# Shaping a nanobody against CcdA

The target is cytochrome C biogenesis protein CcdA, or possibly one domain of it.

Target sequence: MAEYIQVVTTTDSADLASKIAQTLVERRAAACVQVVGPVQSKYWWKGDIEEAEEWVCLIKARSADYDRIEAIISGAHSYDVPEILAFPVQQGSRRYLEWLEAETSG

Starting nanobody: QVQLVESGGALVQPGGSLRLSCAASGFIFNVILMRWYRQAPGKEREWVAGMLVSFDYPSYEDSVKGRFTISRDDARNTVYLQMNSLKPEDTAVYYCNVYDDDDYWGQGTQVTVSS

Backbone model:
Amino acid sequence: MAEYIQVVTTTDSADLASKIAQTLVERRAAACVQVVGPVQSKYWWKGDIEEAEEWVCLIKARSADYDRIEAIISGAHSYDVPEILAFPVQQGSRRYLEWLEAETSG
Amino acid sequence: QVQLVESGGALVQPGGSLRLSCAASGFIFNVILMRWYRQAPGKEREWVAGMLVSFDYPSYEDSVKGRFTISRDDARNTVYLQMNSLKPEDTAVYYCNVYDDDDYWGQGTQVTVSS
Repeated sequence: MAEYIQVVTTTDSADLASKIAQTLVERRAAACVQVVGPVQSKYWWKGDIEEAEEWVCLIKARSADYDRIEAIISGAHSYDVPEILAFPVQQGSRRYLEWLEAETSG
Repeated sequence: QVQLVESGGALVQPGGSLRLSCAASGFIFNVILMRWYRQAPGKEREWVAGMLVSFDYPSYEDSVKGRFTISRDDARNTVYLQMNSLKPEDTAVYYCNVYDDDDYWGQGTQVTVSS
């Protein structure tokens, strides 16, 4: 189990993405959240290919905080099936990972 | 300890309105999220509306956007759900939830939309 993760989630509102990011950092569930957008998404939904303009949150966090991150995002998200995916950090620069740990430990 | 009690559920006709209240017996301001969920018979509990409390920022499930409004009253320690243009598919038990690293749930209030 990786000690650190990057969590990726998307929303259809730049404002919501920004507020999720602020909440995660303020509550120290994440050390850093980058909001990227707009992006163009294409996906199958109920038999059709849909398109949407979305904003992506790239969340740098400890694996131990995943459940907190999911709860905050899910409770604020407007989607029925929100995209929330955690990717393990296999390697990172030592000082960055030390900073990440420090900012999410307390 | 936070305790939540919902009220305001009733039988209404389609097109009608209801205001649900969720009274808290503990301090709930500075929590992360205030939310409403509902559960129709034979279905899983589903999220309806939420608020990122520090921003007073509401979010809504698609089928209720424009019809439902989540709000709060700090002085009364109460969360509200205003439900307008009610439809039969809104029939469910409605649950109040507060999240601050732990979940706190009410017991639910029944809303029935029927002719």

The site is mostly helical. One stretch of the target supplies L16, K19, Q22, T23, E26 and R27, another supplies R68, A71, I72, G75 and A76, and loop residues such as S13, H77 and S78 complete the surface. Numbering runs sequentially along each chain and follows no antibody scheme.

Every structure and outcome here is computed, and none of these nanobodies has been made or measured. Each variant is built from and compared with the reference, the best design up to that point.

## 1. What happens when V31D+I32Q makes CDR1 more polar?

The nanobody's V31 grazes the target's R27, while I32 rests against R27 and I72. The pair is predicted to destabilize the complex severely, and the model cannot place the variant with confidence. Losing a nonpolar partner for the target's I72 is a plausible cause, though either replacement could be responsible.

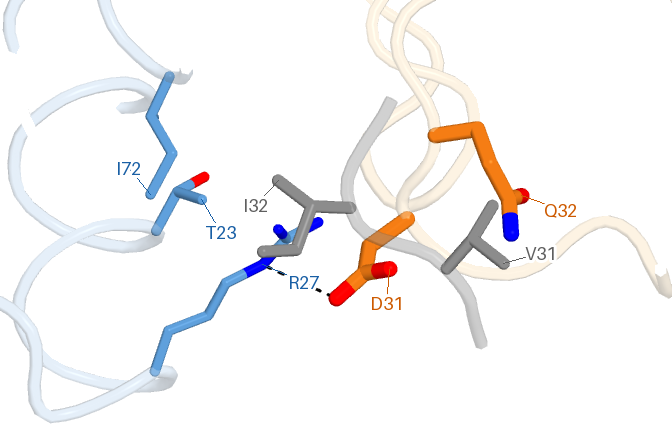
V31D+I32Q near the target's T23, R27 and I72, with old side chains in gray, new ones in orange and target residues in blue. Dashes in these pictures mark polar contacts in a single prediction; the description keeps to bonds found in a majority of the models.

## 2. How does L33A affect the fit?

L33, also in CDR1, lies against the target's I72 and G75. With alanine there, the nanobody is expected to be a weaker binder, and its position becomes uncertain. A glycine in a helix leaves room for an incoming side chain, and alanine is probably too short to fill the space over G75.

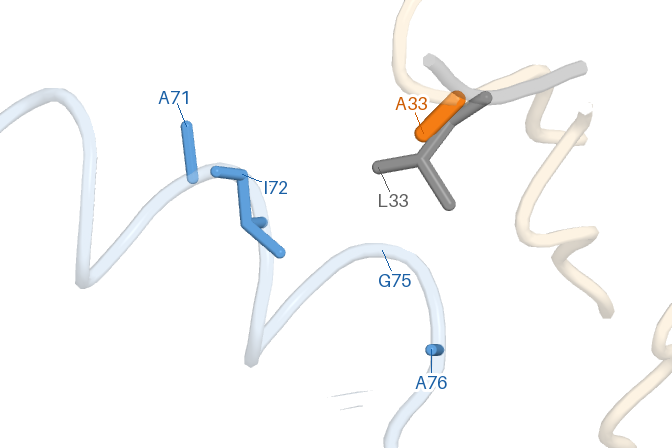
L33A with the target's A71, I72, G75 and A76.

## 3. What does I32L+D100W do around the target's R27?

Both nanobody residues meet that arginine: I32 touches it along with the target's I72, and D100 in CDR3 forms a salt bridge with it. A much weaker binder is expected, with no dependable placement. Leucine keeps the hydrophobicity but changes the branching, while tryptophan trades charge for bulk. Either could spoil the fit.

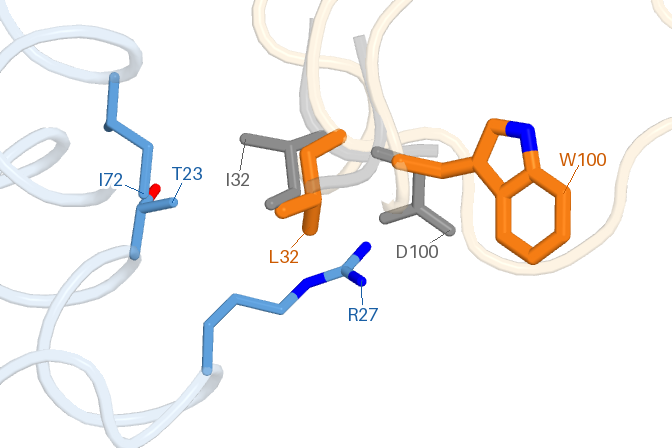
I32L+D100W laid onto the reference's pose, with the target's T23, R27 and I72.

## 4. What does S54E bring to CDR2?

The nanobody's S54 only brushes the target's E26. Glutamate here is predicted to stabilize the complex, so S54E joins the reference. The new side chain sits close to E26, where like charges should repel, and the contacts do not explain the gain.

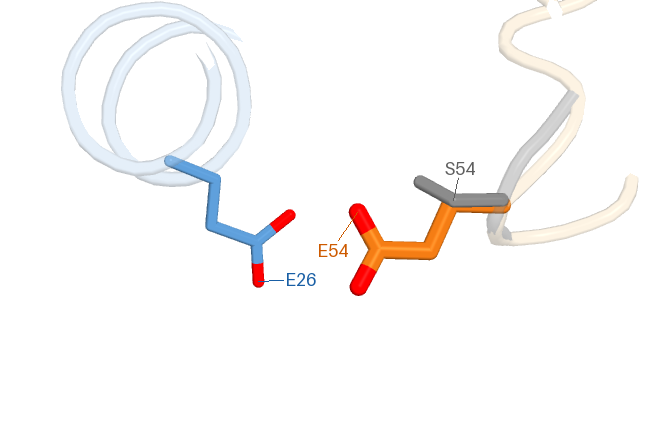
S54E beside the target's E26.

## 5. How does F55V compare with the aromatic ring?

F55 in CDR2 leans on the target's K19 and Q22. Predicted binding is essentially unchanged, and the reference keeps phenylalanine.

Valine reaches the same residues, which suggests that a ring is unnecessary. Elsewhere, the nanobody's V31 gains a backbone hydrogen bond to the target's R27, L52 reaches the target's I20, and E54 settles against the target's E26, all without a net benefit.

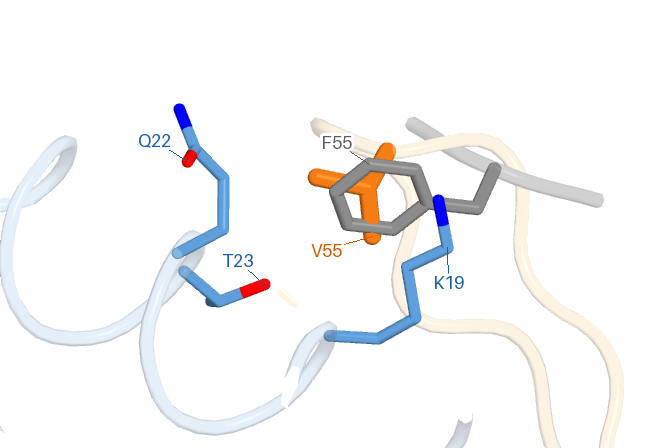
F55V with the target's K19, Q22 and T23.

## 6. What if I32D+D100S moves an acid from CDR3 to CDR1?

The nanobody's I32 covers the target's R27 and I72, and D100 pairs with R27. This combination is predicted to destabilize the complex greatly, leaving no reliable binding geometry. Aspartate at 32 might reach the arginine, but it would also put a charge beside nonpolar I72, and serine cannot maintain the original salt bridge.

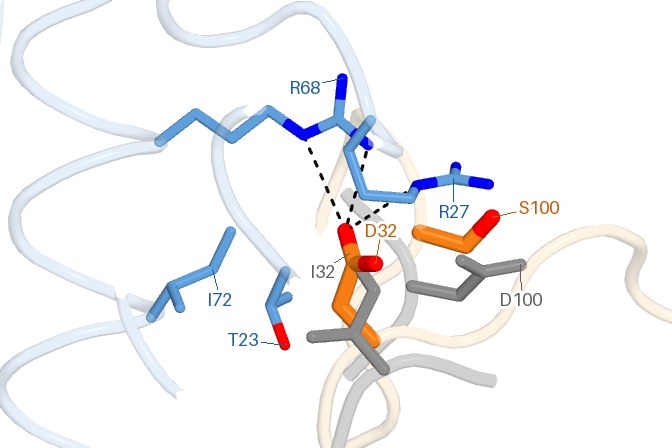
I32D+D100S with the target's T23, R27, R68 and I72.

## 7. How does the interface respond to L33H+D100E?

The nanobody's L33 contacts the target's I72 and G75, while D100 bridges to the target's R27. The variant is expected to be a far weaker binder and cannot be positioned confidently. Glutamate preserves the charge, so suspicion falls on the polar histidine ring, although the longer acid has not been tried alone.

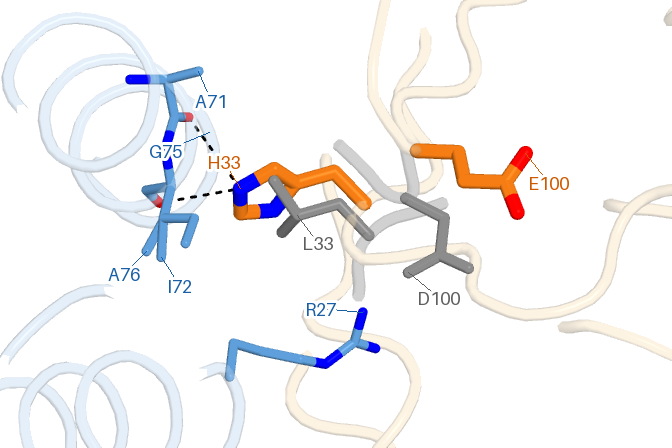
L33H+D100E with the target's R27, A71, I72, G75 and A76.

## 8. Does R35K matter when the charge stays the same?

In the reference, the nanobody's R35 makes only glancing contact with the target's A71 and G75. Lysine is predicted to stabilize the complex substantially, and R35K is carried forward.

K35 fits against G75. Its slimmer tip may suit this close approach to the helix better than arginine's broad guanidinium group, though the contact change is modest for so large a gain.

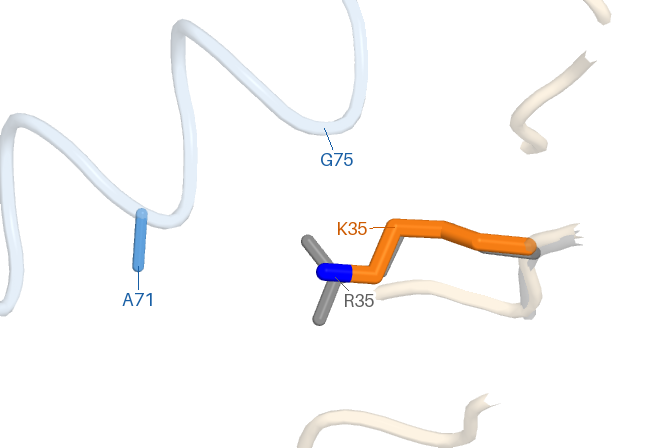
R35K with the target's A71 and G75.

## 9. What comes of N30Y+F55E?

N30 in CDR1 makes a backbone hydrogen bond to the target's R27, and the nanobody's F55 lies along the target's K19 and Q22. The expected result is a much weaker binder with an uncertain placement. Tyrosine might disturb the loop's shape, or another acid beside the nanobody's E54 might be repelled by the target's E26. The two effects cannot be separated.

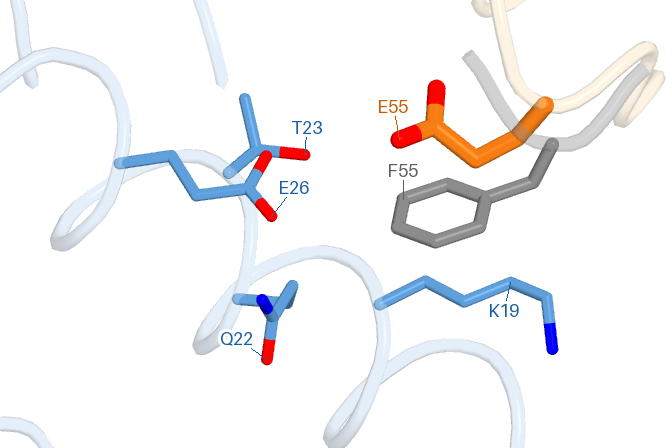
F55E, from the variant laid onto the reference's pose, with the target's K19, Q22, T23 and E26.

## 10. How does L33E+Y57I play out across two loops?

The nanobody's L33 now touches the target's I72, G75 and A76. Y57 in CDR2 hydrogen-bonds to the target's S13 and rests on D15, L16 and K19.

Together the replacements are predicted to destabilize the complex sharply, and no trustworthy arrangement emerges. Burying glutamate against a nonpolar patch is probably costly, and isoleucine lacks both tyrosine's hydroxyl and its broad face.

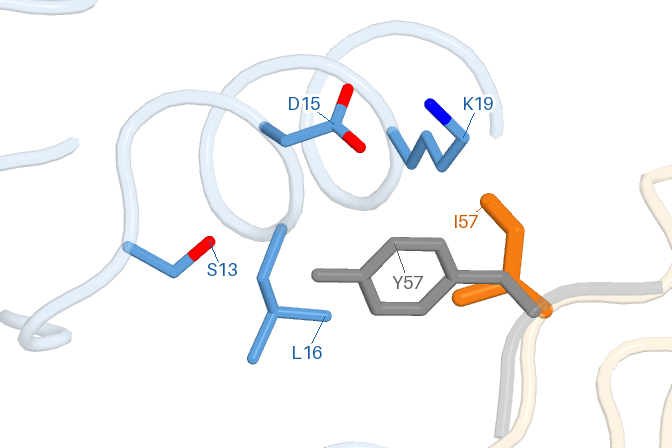
Y57I, from the variant laid onto the reference's pose, with the target's S13, D15, L16 and K19.

## 11. What do the two rings of L33F+D100F do?

The nanobody's L33 sits over the target's I72, G75 and A76, while D100 only skims the target's R27 in this reference. A far weaker binder is expected, and the model finds no convincing placement. Phenylalanine may be too bulky at 33, but the loss of charge at 100 could also contribute.

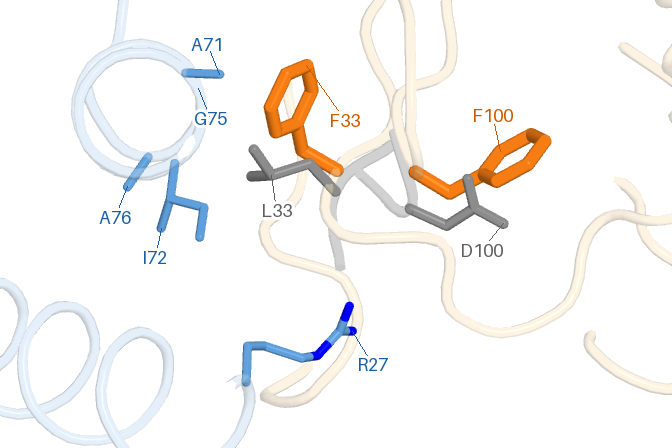
L33F+D100F with the target's R27, A71, I72, G75 and A76.

## 12. What if L52F+Y57L relocates a ring within CDR2?

The nanobody's L52 touches the target's K19 and A76, and Y57 spans the target's S13, D15, L16 and K19. The exchange is predicted to destabilize the complex heavily.

F52 contacts the target's L16, I20, T23, I72 and A76, but L57 retains only K19 and loses the hydrogen bond to S13. The nanobody's framework residue W47 also loses contact with the target's G75. The larger ring may wedge the partners apart, or tyrosine's contacts may be hard to replace.

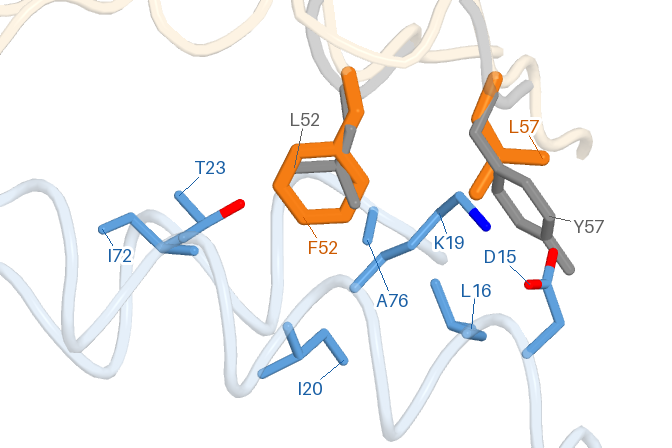
L52F+Y57L with the target's D15, L16, K19, I20, T23, I72 and A76.

## 13. Where does I32P+D101S lead?

The nanobody's I32 nestles against the target's R27 and I72, and D101 in CDR3 forms a salt bridge with the target's R68. This variant is expected to be a much weaker binder, with its orientation unresolved. Proline restricts the backbone and serine removes a charge, so either loop could be the source.

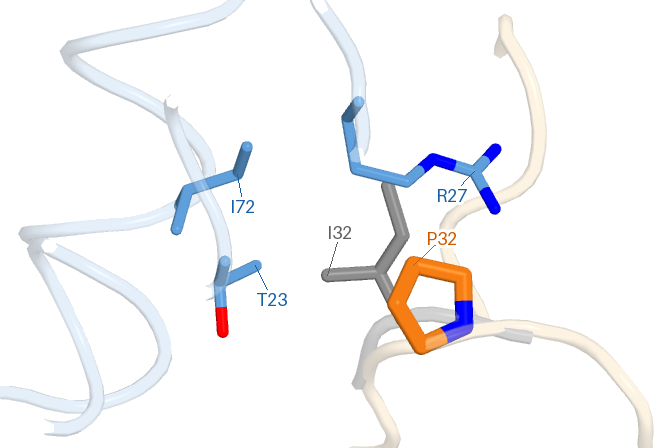
I32P, from the variant laid onto the reference's pose, with the target's T23, R27 and I72.

## 14. How does CDR2 take G50Q+F55H?

The nanobody's G50 lightly touches the target's G75, while F55 meets the target's K19 and Q22. A large destabilization of the complex is predicted, without a confident binding geometry. Since position 55 accepts valine, crowding by glutamine at 50 is a reasonable guess, but histidine may share the blame.

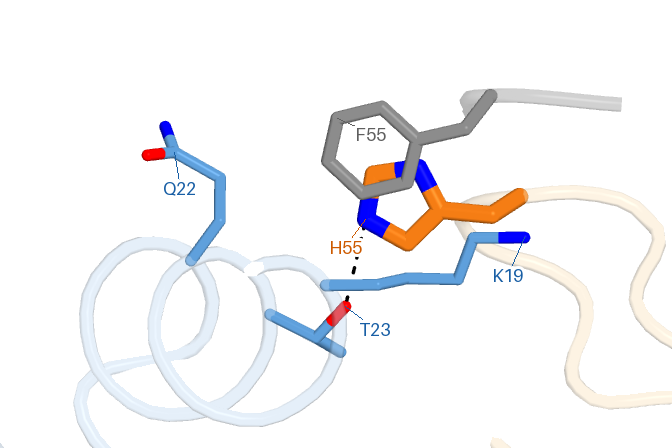
F55H with the target's K19, Q22 and T23.

## 15. What is the effect of M34L+S59G?

M34 in CDR1 has no consistent target contact, whereas S59 in CDR2 hydrogen-bonds to the backbone of the target's A76. The variant is expected to be a stronger binder, and both replacements enter the reference.

L34 still makes no lasting contact, and G59 merely grazes A76, so the contacts offer no clear explanation. Leucine might improve the nanobody's internal packing, or glycine might allow a closer approach. Neither can take the credit alone.

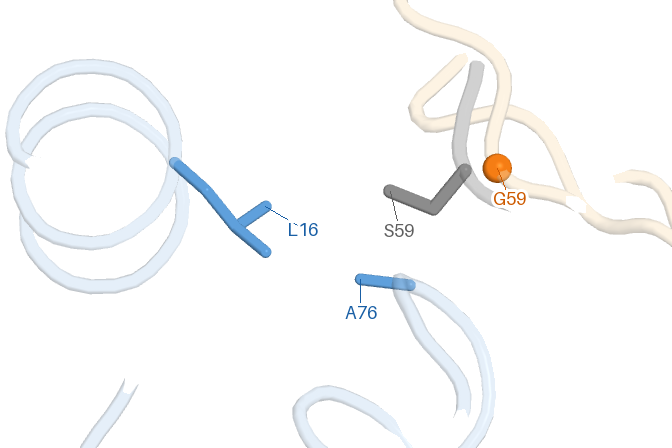
S59G with the target's L16 and A76.

## 16. How do the tryptophans of N30W+D101W fare?

The nanobody's N30 has a backbone hydrogen bond to the target's R27, and D101 pairs with the target's R68. The replacements are predicted to destabilize the complex strongly, and the variant cannot be placed reliably. Tryptophan can stack against arginine, but here added bulk or the lost salt bridge probably outweighs any such benefit.

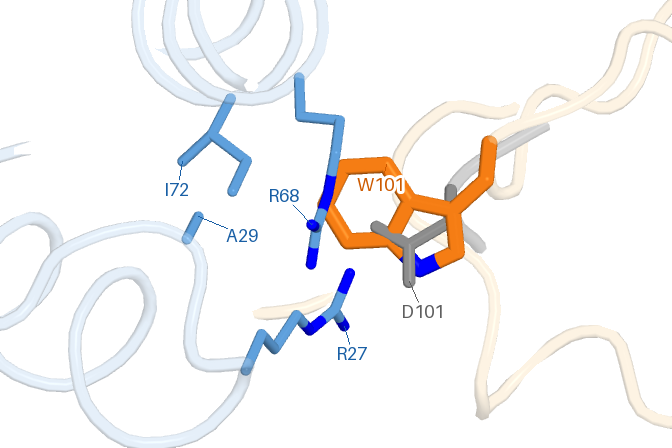
D101W with the target's R27, A29, R68 and I72.

## 17. What does F55Q change?

The nanobody's F55 still rests on the target's K19 and Q22. With glutamine, the complex is predicted to be about as stable as before, and the reference stands.

Q55 keeps those contacts and hydrogen-bonds to the target's E26. The nanobody's L52 reaches the target's I20 and T23, its E54 forms a salt bridge with the target's R27, and its D62 no longer sits near the target's like-charged D80. These attractive changes bring no net gain, perhaps because water competes for exposed polar groups.

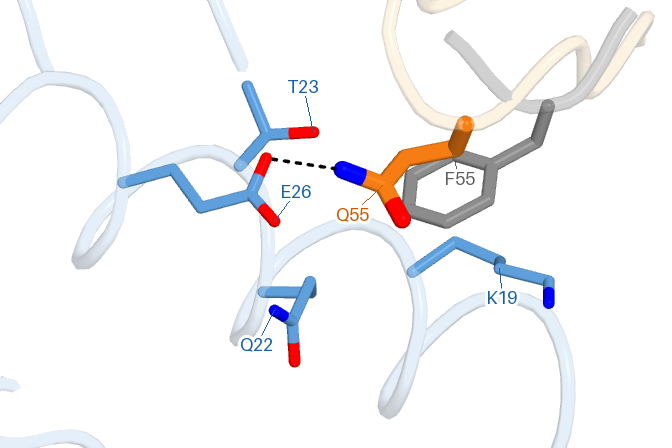
F55Q with the target's K19, Q22, T23 and E26.

## The resulting design

The best design carries M34L+R35K+S54E+S59G. It is expected to be a much stronger binder than the starting nanobody, and its interface is modelled with confidence.

Final nanobody: QVQLVESGGALVQPGGSLRLSCAASGFIFNVILLKWYRQAPGKEREWVAGMLVEFDYPGYEDSVKGRFTISRDDARNTVYLQMNSLKPEDTAVYYCNVYDDDDYWGQGTQVTVSS

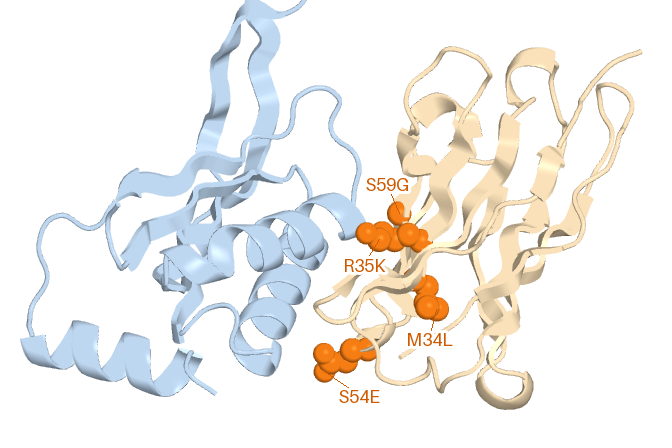
The whole final complex, with the target in pale blue, the nanobody in pale orange and the side chains that differ from the start as orange spheres.

## What this target wants

The predictions favor a snug aliphatic pair at nanobody positions 32 and 33, with isoleucine against the target's R27 and I72 and leucine over I72 and G75. Every variant altering either fares worse, although only L33A isolates a position. Nearby, the nanobody's W47 lies against the target's G75, H77 and S78 and hydrogen-bonds to the G75 backbone, while Y99 covers the target's A71.

Around these contacts, the predictions favor keeping the nanobody's D100 and D101 opposite the target's R27 and R68, N30 with its backbone bond to R27, and L52 and Y57 along the helix bearing K19. That evidence comes from paired replacements, so each residue's share is uncertain. Position 55 is more forgiving, accepting phenylalanine, valine or glutamine.

The predicted gains come from lysine at 35, glutamate at 54, and leucine at 34 together with glycine at 59, all positions with light or no contact apart from the hydrogen bond given up at 59. The predictions argue against shrinking L33, and more tentatively against putting charge at 32 or 33, adding bulky rings at the interface or removing the CDR3 acids. Extra contacts alone are a poor guide to predicted binding at this site.